An antibody Fv at the surface of a Pseudomonas antitoxin domain

The starting design is an antibody Fv that uses loops from both of its chains to cover a patch of helices and loops on its target, an antitoxin Xre/MbcA/ParS-like toxin-binding domain-containing protein from Pseudomonas. All structures and binding effects described here come from computation rather than measurement.

Target sequence: MIQNGISGSLERIAAASRLAEKVFESRPAAAQWMAKPNKALGGSAPVMLCETEIGARQVRSALLALEWGGTV

Starting design: VH: QVQLVQSGAEVKKPGASVKVSCKASGYTFTDASIHWVRQAPGQGLEWMGRIDLGDGDTKYAPRLQDRVTMTRDTSTSTVYMELSSLRSEDTAVYYCARLASVGSAYWGQGTTVTVSS VL: DVVMTQSPLSLPVTLGQPASISCKSSQSLVDSNGNNQLNWFQQRPGQSPRRLIYWASNRASGVPDRFSGSGSGTDFTLKISRVEAEDVGVYYCMQNLQDPYTFGQGTRLEIK

Modelled complex:
């Protein structure tokens, strides 16, 4: 069903967005990062990567690298 | 909201060890990373290393790698920095800090360690 | 290690006037995503450091907009458009592209 696919993506986006807010310590900065194309993630915006579970894991890994103090 | 509270000042003799604690509060975030930075009197800042509160993974500055150990206790959200074989040049204020690559950095209040004979 | 060199090391400024601090790195700080891994910290007398800028030009939350960062690669600048009394302190640049993280020597800003 289209709603189930949309619901899964929305849940992944919400989870990634909450983590981004913790890492950036700013809702506006987190939202900008989630929406902006990201070369380290292959050129897609993080929000678009969350369409799949694999893409959402990549987004989570990027946010944890930022939390660690590294690059991505 | 995040607070980092460090243990109190220490006076040590050369050759001893010191262990400084840093308790994170306001965190529910078990994979936070804590960095240690020190500042000798009247001097600049020196990064010592970092530890992941969640899995205990560490990275140390090469200059200190043979003398520094960082550990954590996840049940109390506390990290520890131990510096061994102390020398007079280790006299400094030691800070723990949350230093993600982005956002605000949160720093503990600092712990003065004095190494004197 | 990446060497970070600040200038000037002492910066007396008249209240209300602009201030500018330079930071140069011994190698490029651009990461694979195009972000400059360059930070500016302020340390007021007797206080812990406070991050003003990350990624060379992004203001941290709560930092007044009179603070701005610019530059790319190896050359970076922190500007204060109008210095206020509360801006007294030491300013440090820091790179976090490579371990160990390294700081500049600091720039002491004073009101004259």

Residues are numbered sequentially along each chain, not by an antibody scheme. The third heavy-chain loop occupies the centre of the site. Heavy-chain R98 forms a salt bridge with target E67, heavy-chain S101 hydrogen-bonds to the target backbone at L66, G69 and G70, and heavy-chain V102 rests against target V23 and F24. Heavy-chain S33 and D52 meet target W68, while the light chain reaches target F24, N38 to A40, G69 and T71. Each variant is built on and compared with the current lead, initially this design.

The first variant, light-chain S32->Y + Y101->H, looks like a step backward in predicted binding. In the lead, light-chain S32 grazes target K39, and light-chain Y101 hydrogen-bonds to the backbone of target G69. The shorter histidine may fall short of that loop, but the variant cannot be placed reliably, and either swap could be responsible.

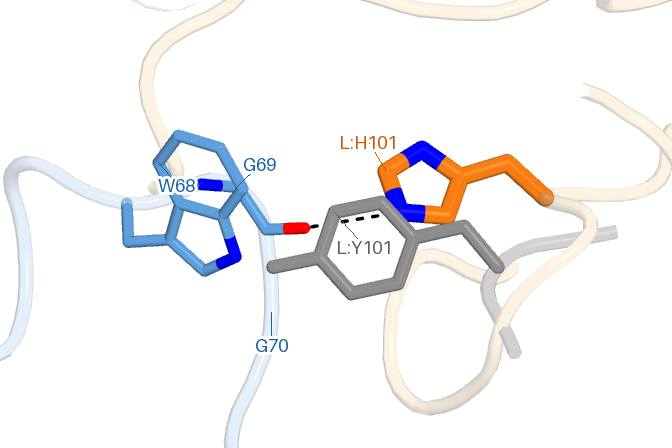
Light-chain Y101->H beside target W68, G69 and G70, with the old side chain in gray, the new one in orange and target residues in blue. These views use one predicted model apiece and draw its polar contacts as dashes; the text goes by what most predictions agree on, which may be fewer bonds.

When heavy-chain D31->N + light-chain D31->Q are introduced, predicted affinity falls. The heavy-chain aspartate lightly touches target R60, L64 and E67, and the light-chain aspartate lies against target T71. Both swaps remove a negative charge, possibly weakening attraction to target R60, although the new arrangement is too uncertain to confirm this.

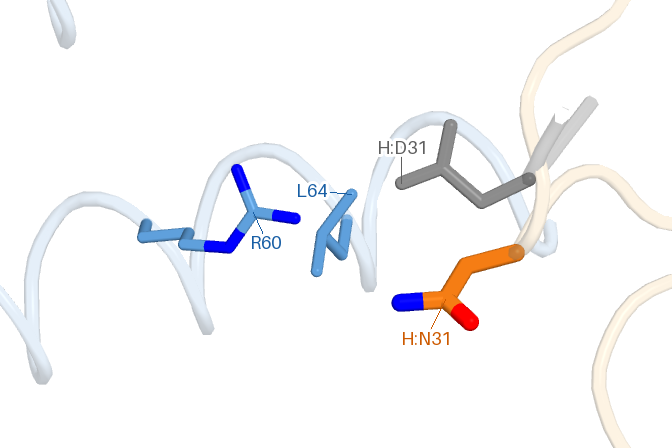
Heavy-chain D31->N near target R60 and L64.

With heavy-chain S33->A + A100->T, the binder is predicted to bind about as tightly, and the lead is retained. Heavy-chain A33 meets target W68 as the serine does, and heavy-chain T100 keeps the contact with target E67. This suggests that the serine hydroxyl is dispensable and that threonine fits in place of alanine, though opposing effects could cancel.

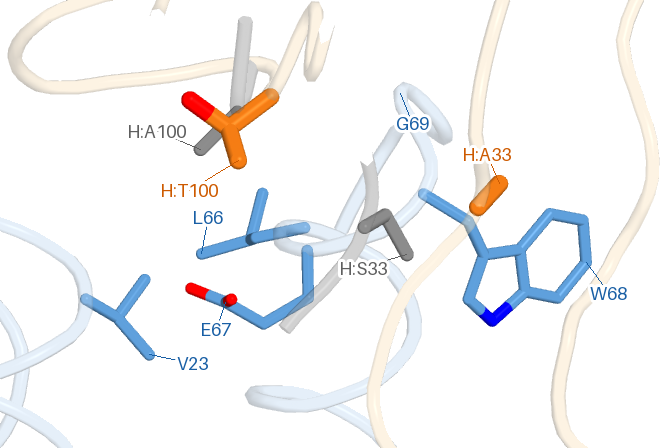
Heavy-chain S33->A + A100->T with target V23, L66, E67, W68 and G69.

When heavy-chain T28->D + light-chain Q37->S is modelled, the complex is destabilized. Heavy-chain T28 has no steady partner, and its replacement only brushes target K22. Meanwhile, shortening light-chain Q37 to serine reduces its packing against target T71 to a marginal touch. A glancing approach to a lysine probably does not repay that loss.

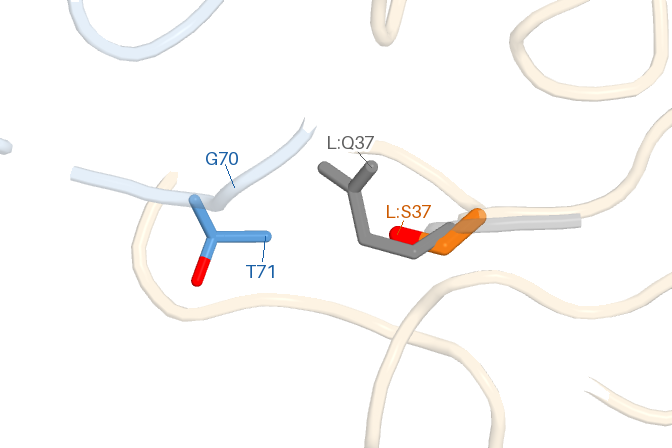
Light-chain Q37->S beside target G70 and T71.

The heavy-chain V102->F variant looks like a large step backward in the prediction. Valine fits against the hydrophobic target pair V23 and F24, whereas phenylalanine yields no dependable binding geometry. Since both are nonpolar, size and shape are the likely difficulty.

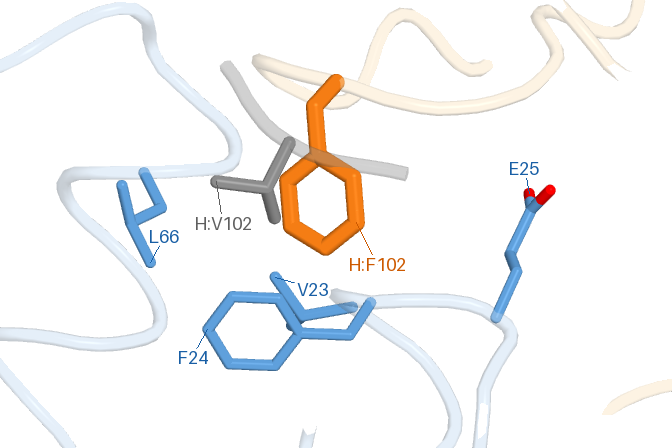
Heavy-chain V102->F among target V23, F24, E25 and L66.

When heavy-chain D31->R is put into the binder, predicted affinity holds, and the swap is not adopted. Faint contacts with target R60, L64 and E67 give way to faint contacts with target L64 and W68. Tolerance of a charge reversal suggests that this position contributes little in the current lead.

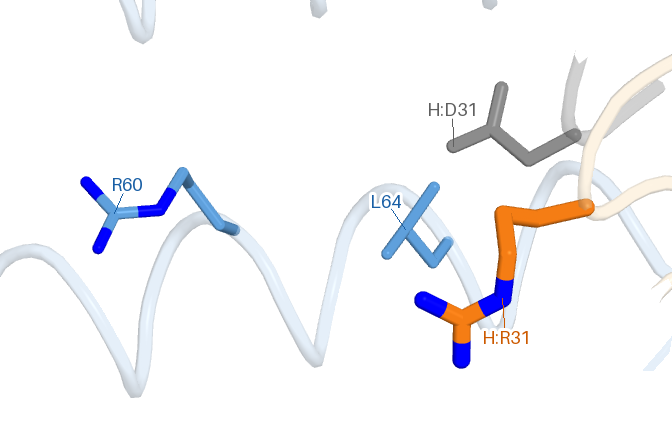
Heavy-chain D31->R near target R60 and L64.

With heavy-chain D57->S + light-chain Y54->D, the binder is expected to bind less tightly. Heavy-chain D57 skims target W68, and light-chain Y54, a framework residue, sits at the edge of target F24 and A29. A carboxylate beside those nonpolar residues may be costly to desolvate, but no trustworthy structure emerges to separate the two swaps.

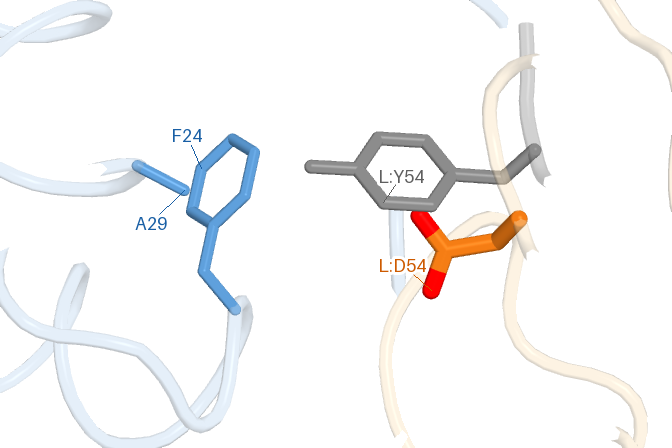
Light-chain Y54->D beside target F24 and A29.

Modelling heavy-chain R50->I + light-chain N33->T gives a less stable complex. The isoleucine lies more fully against target W68 than the arginine does. However, light-chain N33 gives up hydrogen bonds to target N38 and the backbone of K39 and A40, leaving threonine merely resting on target A40. Packing is also lost between heavy-chain S101 and target G69, and between light-chain Q37 and target T71. These losses plausibly outweigh the hydrophobic gain.

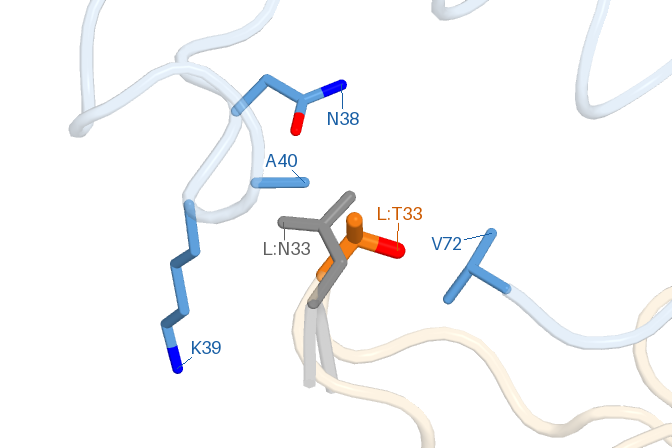
Light-chain N33->T with target N38, K39, A40 and V72.

The heavy-chain S33->W variant is predicted to be a severe setback. Serine sits directly against target W68, and with tryptophan the binder finds no convincing placement. Because alanine was tolerated here as part of a pair, the position appears to need a small side chain more than a polar one.

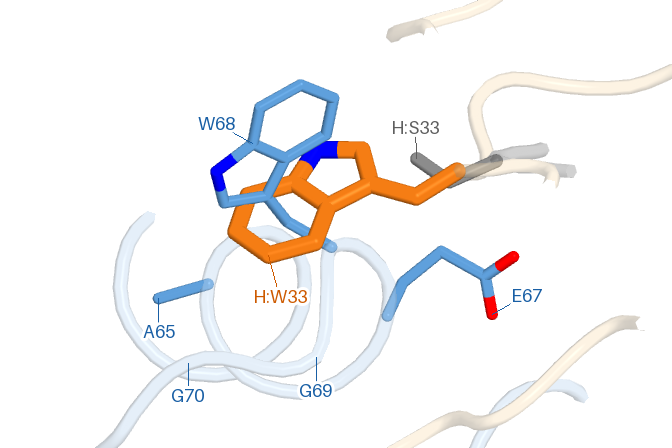
Heavy-chain S33->W laid onto the earlier design's pose, with target A65, E67, W68, G69 and G70.

When light-chain W55->F is introduced, computed affinity falls. The tryptophan makes an aromatic contact with target F24, but where the phenylalanine would lie remains unresolved. Aromatic character alone seems insufficient, perhaps because the broader indole is needed to reach and cover the target ring.

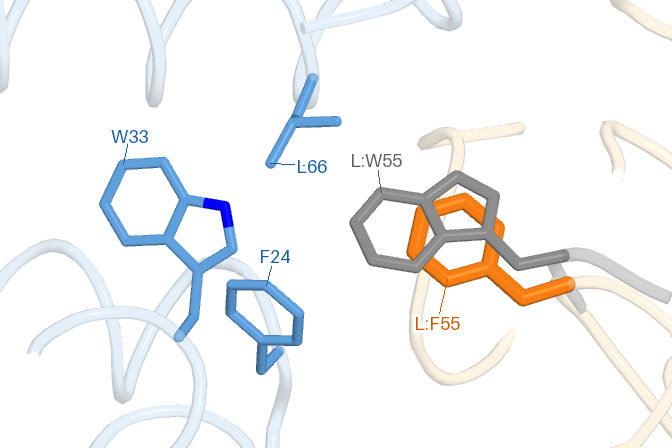
Light-chain W55->F beside target F24, W33 and L66.

With heavy-chain G103->Y + light-chain Y101->F, the binder is predicted to bind far less tightly. Heavy-chain G103 passes close to target F24 and E25, where a large ring may not fit, and the light-chain swap removes the hydroxyl available to bond with target G69. The variant has no well-defined orientation, so this comparison alone cannot divide the blame.

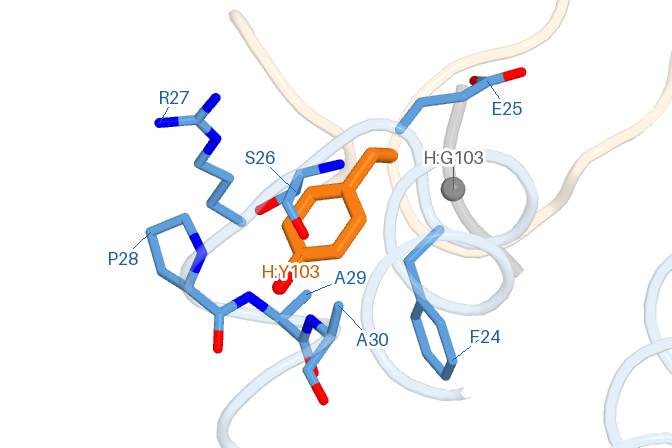
Heavy-chain G103->Y laid onto the earlier design's pose, with target residues F24 through A30.

When heavy-chain R50->S + A100->D is modelled, the complex is strongly destabilized. In the lead, heavy-chain R50 just reaches target W68, and heavy-chain A100 lies against target E67. The new contacts cannot be assigned, but repulsion between the introduced aspartate and that glutamate is a reasonable inference, consistent with the earlier tolerance of neutral threonine.

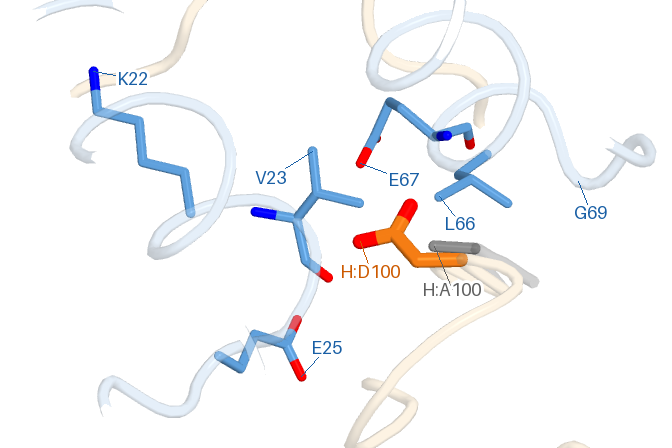
Heavy-chain A100->D laid onto the earlier design's pose, with target residues including K22, E25 and E67.

The heavy-chain V102->Y variant looks like a major loss in predicted binding. As with phenylalanine, valine's contact with target V23 and F24 gives way to an unsettled complex. Two aromatic replacements with the same outcome support the view that this site has room only for a compact side chain.

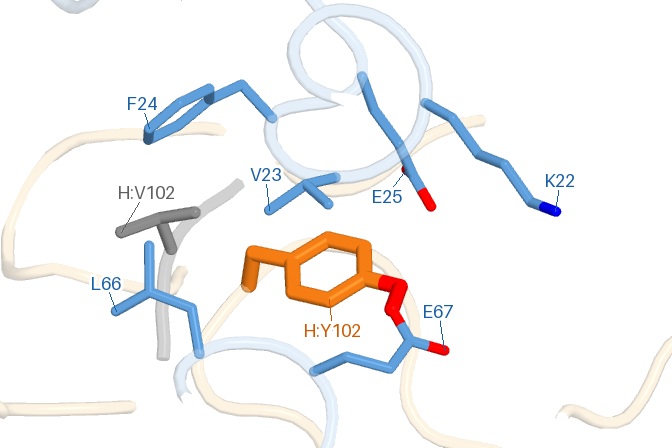
Heavy-chain V102->Y among target residues including V23, F24 and L66.

When heavy-chain S104->K + light-chain Y101->F are put into the binder, predicted affinity rises, and this variant becomes the current lead. The backbone hydrogen bond from heavy-chain S104 to target E25 gives way to a light touch by lysine, while light-chain F101 packs against target G69 instead of bonding to it. Elsewhere, heavy-chain S101 gains a hydrogen bond to the target L66 backbone, and light-chain N33 loses its bond to target N38. A positive charge near target E25 or better seating of the central loop could explain the gain, but neither swap is isolated. The presence of light-chain Y101->F here does point to heavy-chain G103->Y as the likelier cause of their earlier joint loss.

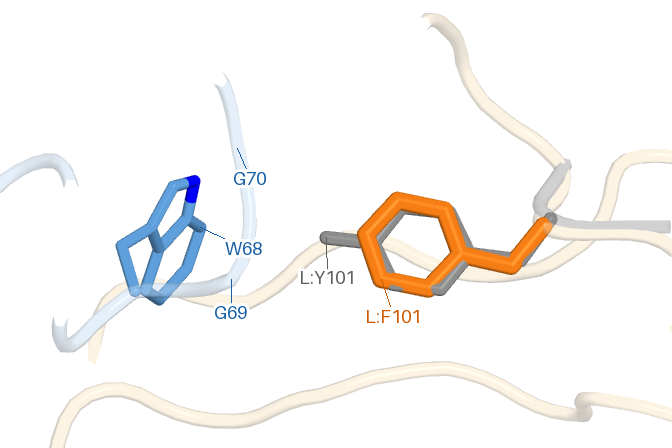
Light-chain Y101->F beside target W68, G69 and G70.

With heavy-chain D31->R + S101->A, the binder is expected to bind less tightly than the new lead. In that lead, heavy-chain D31 forms a salt bridge with target R60, which arginine exchanges for contact with target W68. Heavy-chain A101 retains its packing and the backbone-to-backbone bond with target L66, but lacks the hydroxyl that bonds to the target backbone at L66, G69 and G70. Heavy-chain K59 also leaves target W68. New packing of heavy-chain V102 on target L66 and light-chain Y54 on target F24 apparently cannot compensate, and both swaps may contribute.

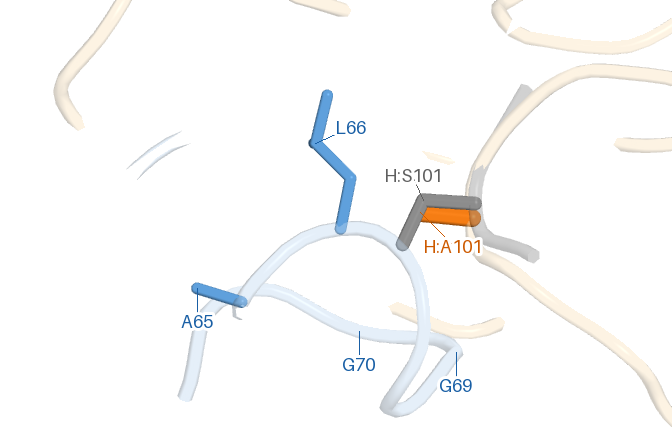
Heavy-chain S101->A with target A65, L66, G69 and G70.

When heavy-chain D52->S is modelled, the complex is greatly stabilized, and the swap is carried into the current lead. Serine lies against target W68 just as aspartate does. Around it, heavy-chain D57 replaces heavy-chain K59 against the same tryptophan, and light-chain N33 regains its hydrogen bond to target N38. The gain belongs to this single swap, probably because a small neutral residue is cheaper to bury beside an indole than a carboxylate, and lets its neighbours settle.

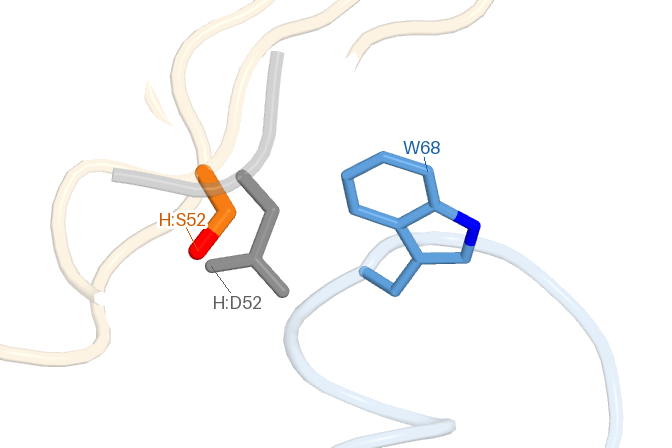
Heavy-chain D52->S beside target W68.

The heavy-chain G103->F + K104->M variant looks like a large step backward in computed binding. In the lead, these positions only graze target F24 and E25, respectively, and the variant's own contacts cannot be established. Losing the lysine's charge may matter, but both variants with a ring at heavy-chain position 103 fare very poorly, suggesting that the loop needs glycine's small size or backbone freedom.

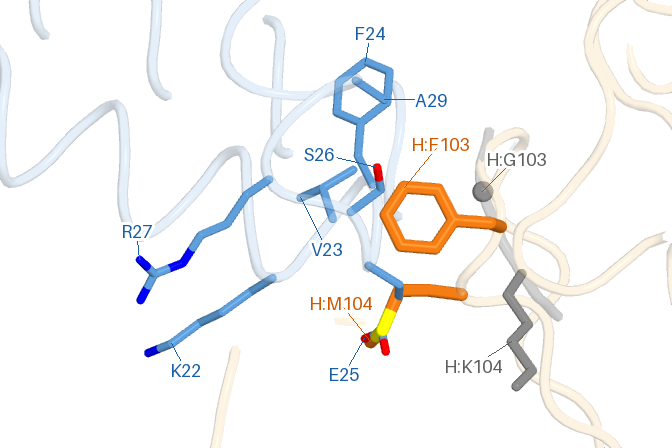
Heavy-chain G103->F + K104->M laid onto the earlier design's pose, with target residues including F24, E25 and A29.

The best design overall therefore carries heavy-chain D52->S + S104->K and light-chain Y101->F. It is predicted to bind far better than the starting design, with moderate confidence in the modelled interface.

Final design: VH: QVQLVQSGAEVKKPGASVKVSCKASGYTFTDASIHWVRQAPGQGLEWMGRISLGDGDTKYAPRLQDRVTMTRDTSTSTVYMELSSLRSEDTAVYYCARLASVGKAYWGQGTTVTVSS VL: DVVMTQSPLSLPVTLGQPASISCKSSQSLVDSNGNNQLNWFQQRPGQSPRRLIYWASNRASGVPDRFSGSGSGTDFTLKISRVEAEDVGVYYCMQNLQDPFTFGQGTRLEIK

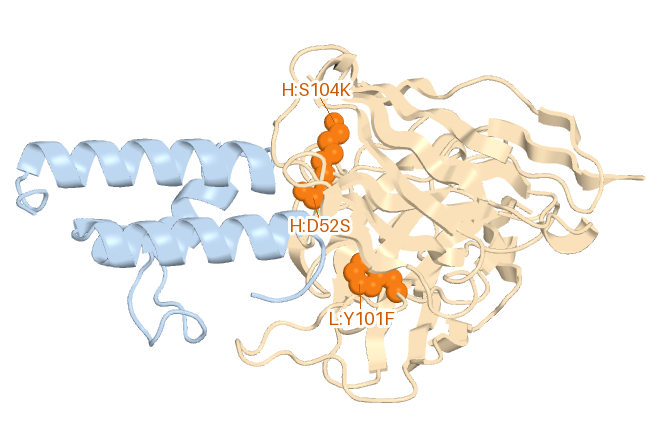
The final complex, with the target in pale blue, the binder in pale orange and side chains that differ from the start as orange spheres.

Taken together, the predictions favor a binder that gives target W68 room, with small neutral residues at heavy-chain positions 33 and 52. At target V23 and F24, they favor compact valine at heavy-chain 102, glycine beside it at 103 and the broad ring of light-chain W55. The target backbone from L66 to G70 appears best served by the hydroxyl of heavy-chain S101, with phenylalanine accepted at light-chain 101. The amides of light-chain N33 and Q37 seem worth retaining for their reach to target N38 to A40 and T71, respectively. The acidic target residues E25 and E67 both pair with heavy-chain R98 in the final model, although that arginine is never varied, and heavy-chain K104 may add useful charge nearby. The predictions argue against aromatic bulk at heavy-chain 33, 102 and probably 103, and against a carboxylate at heavy-chain 52 or, less certainly, 100.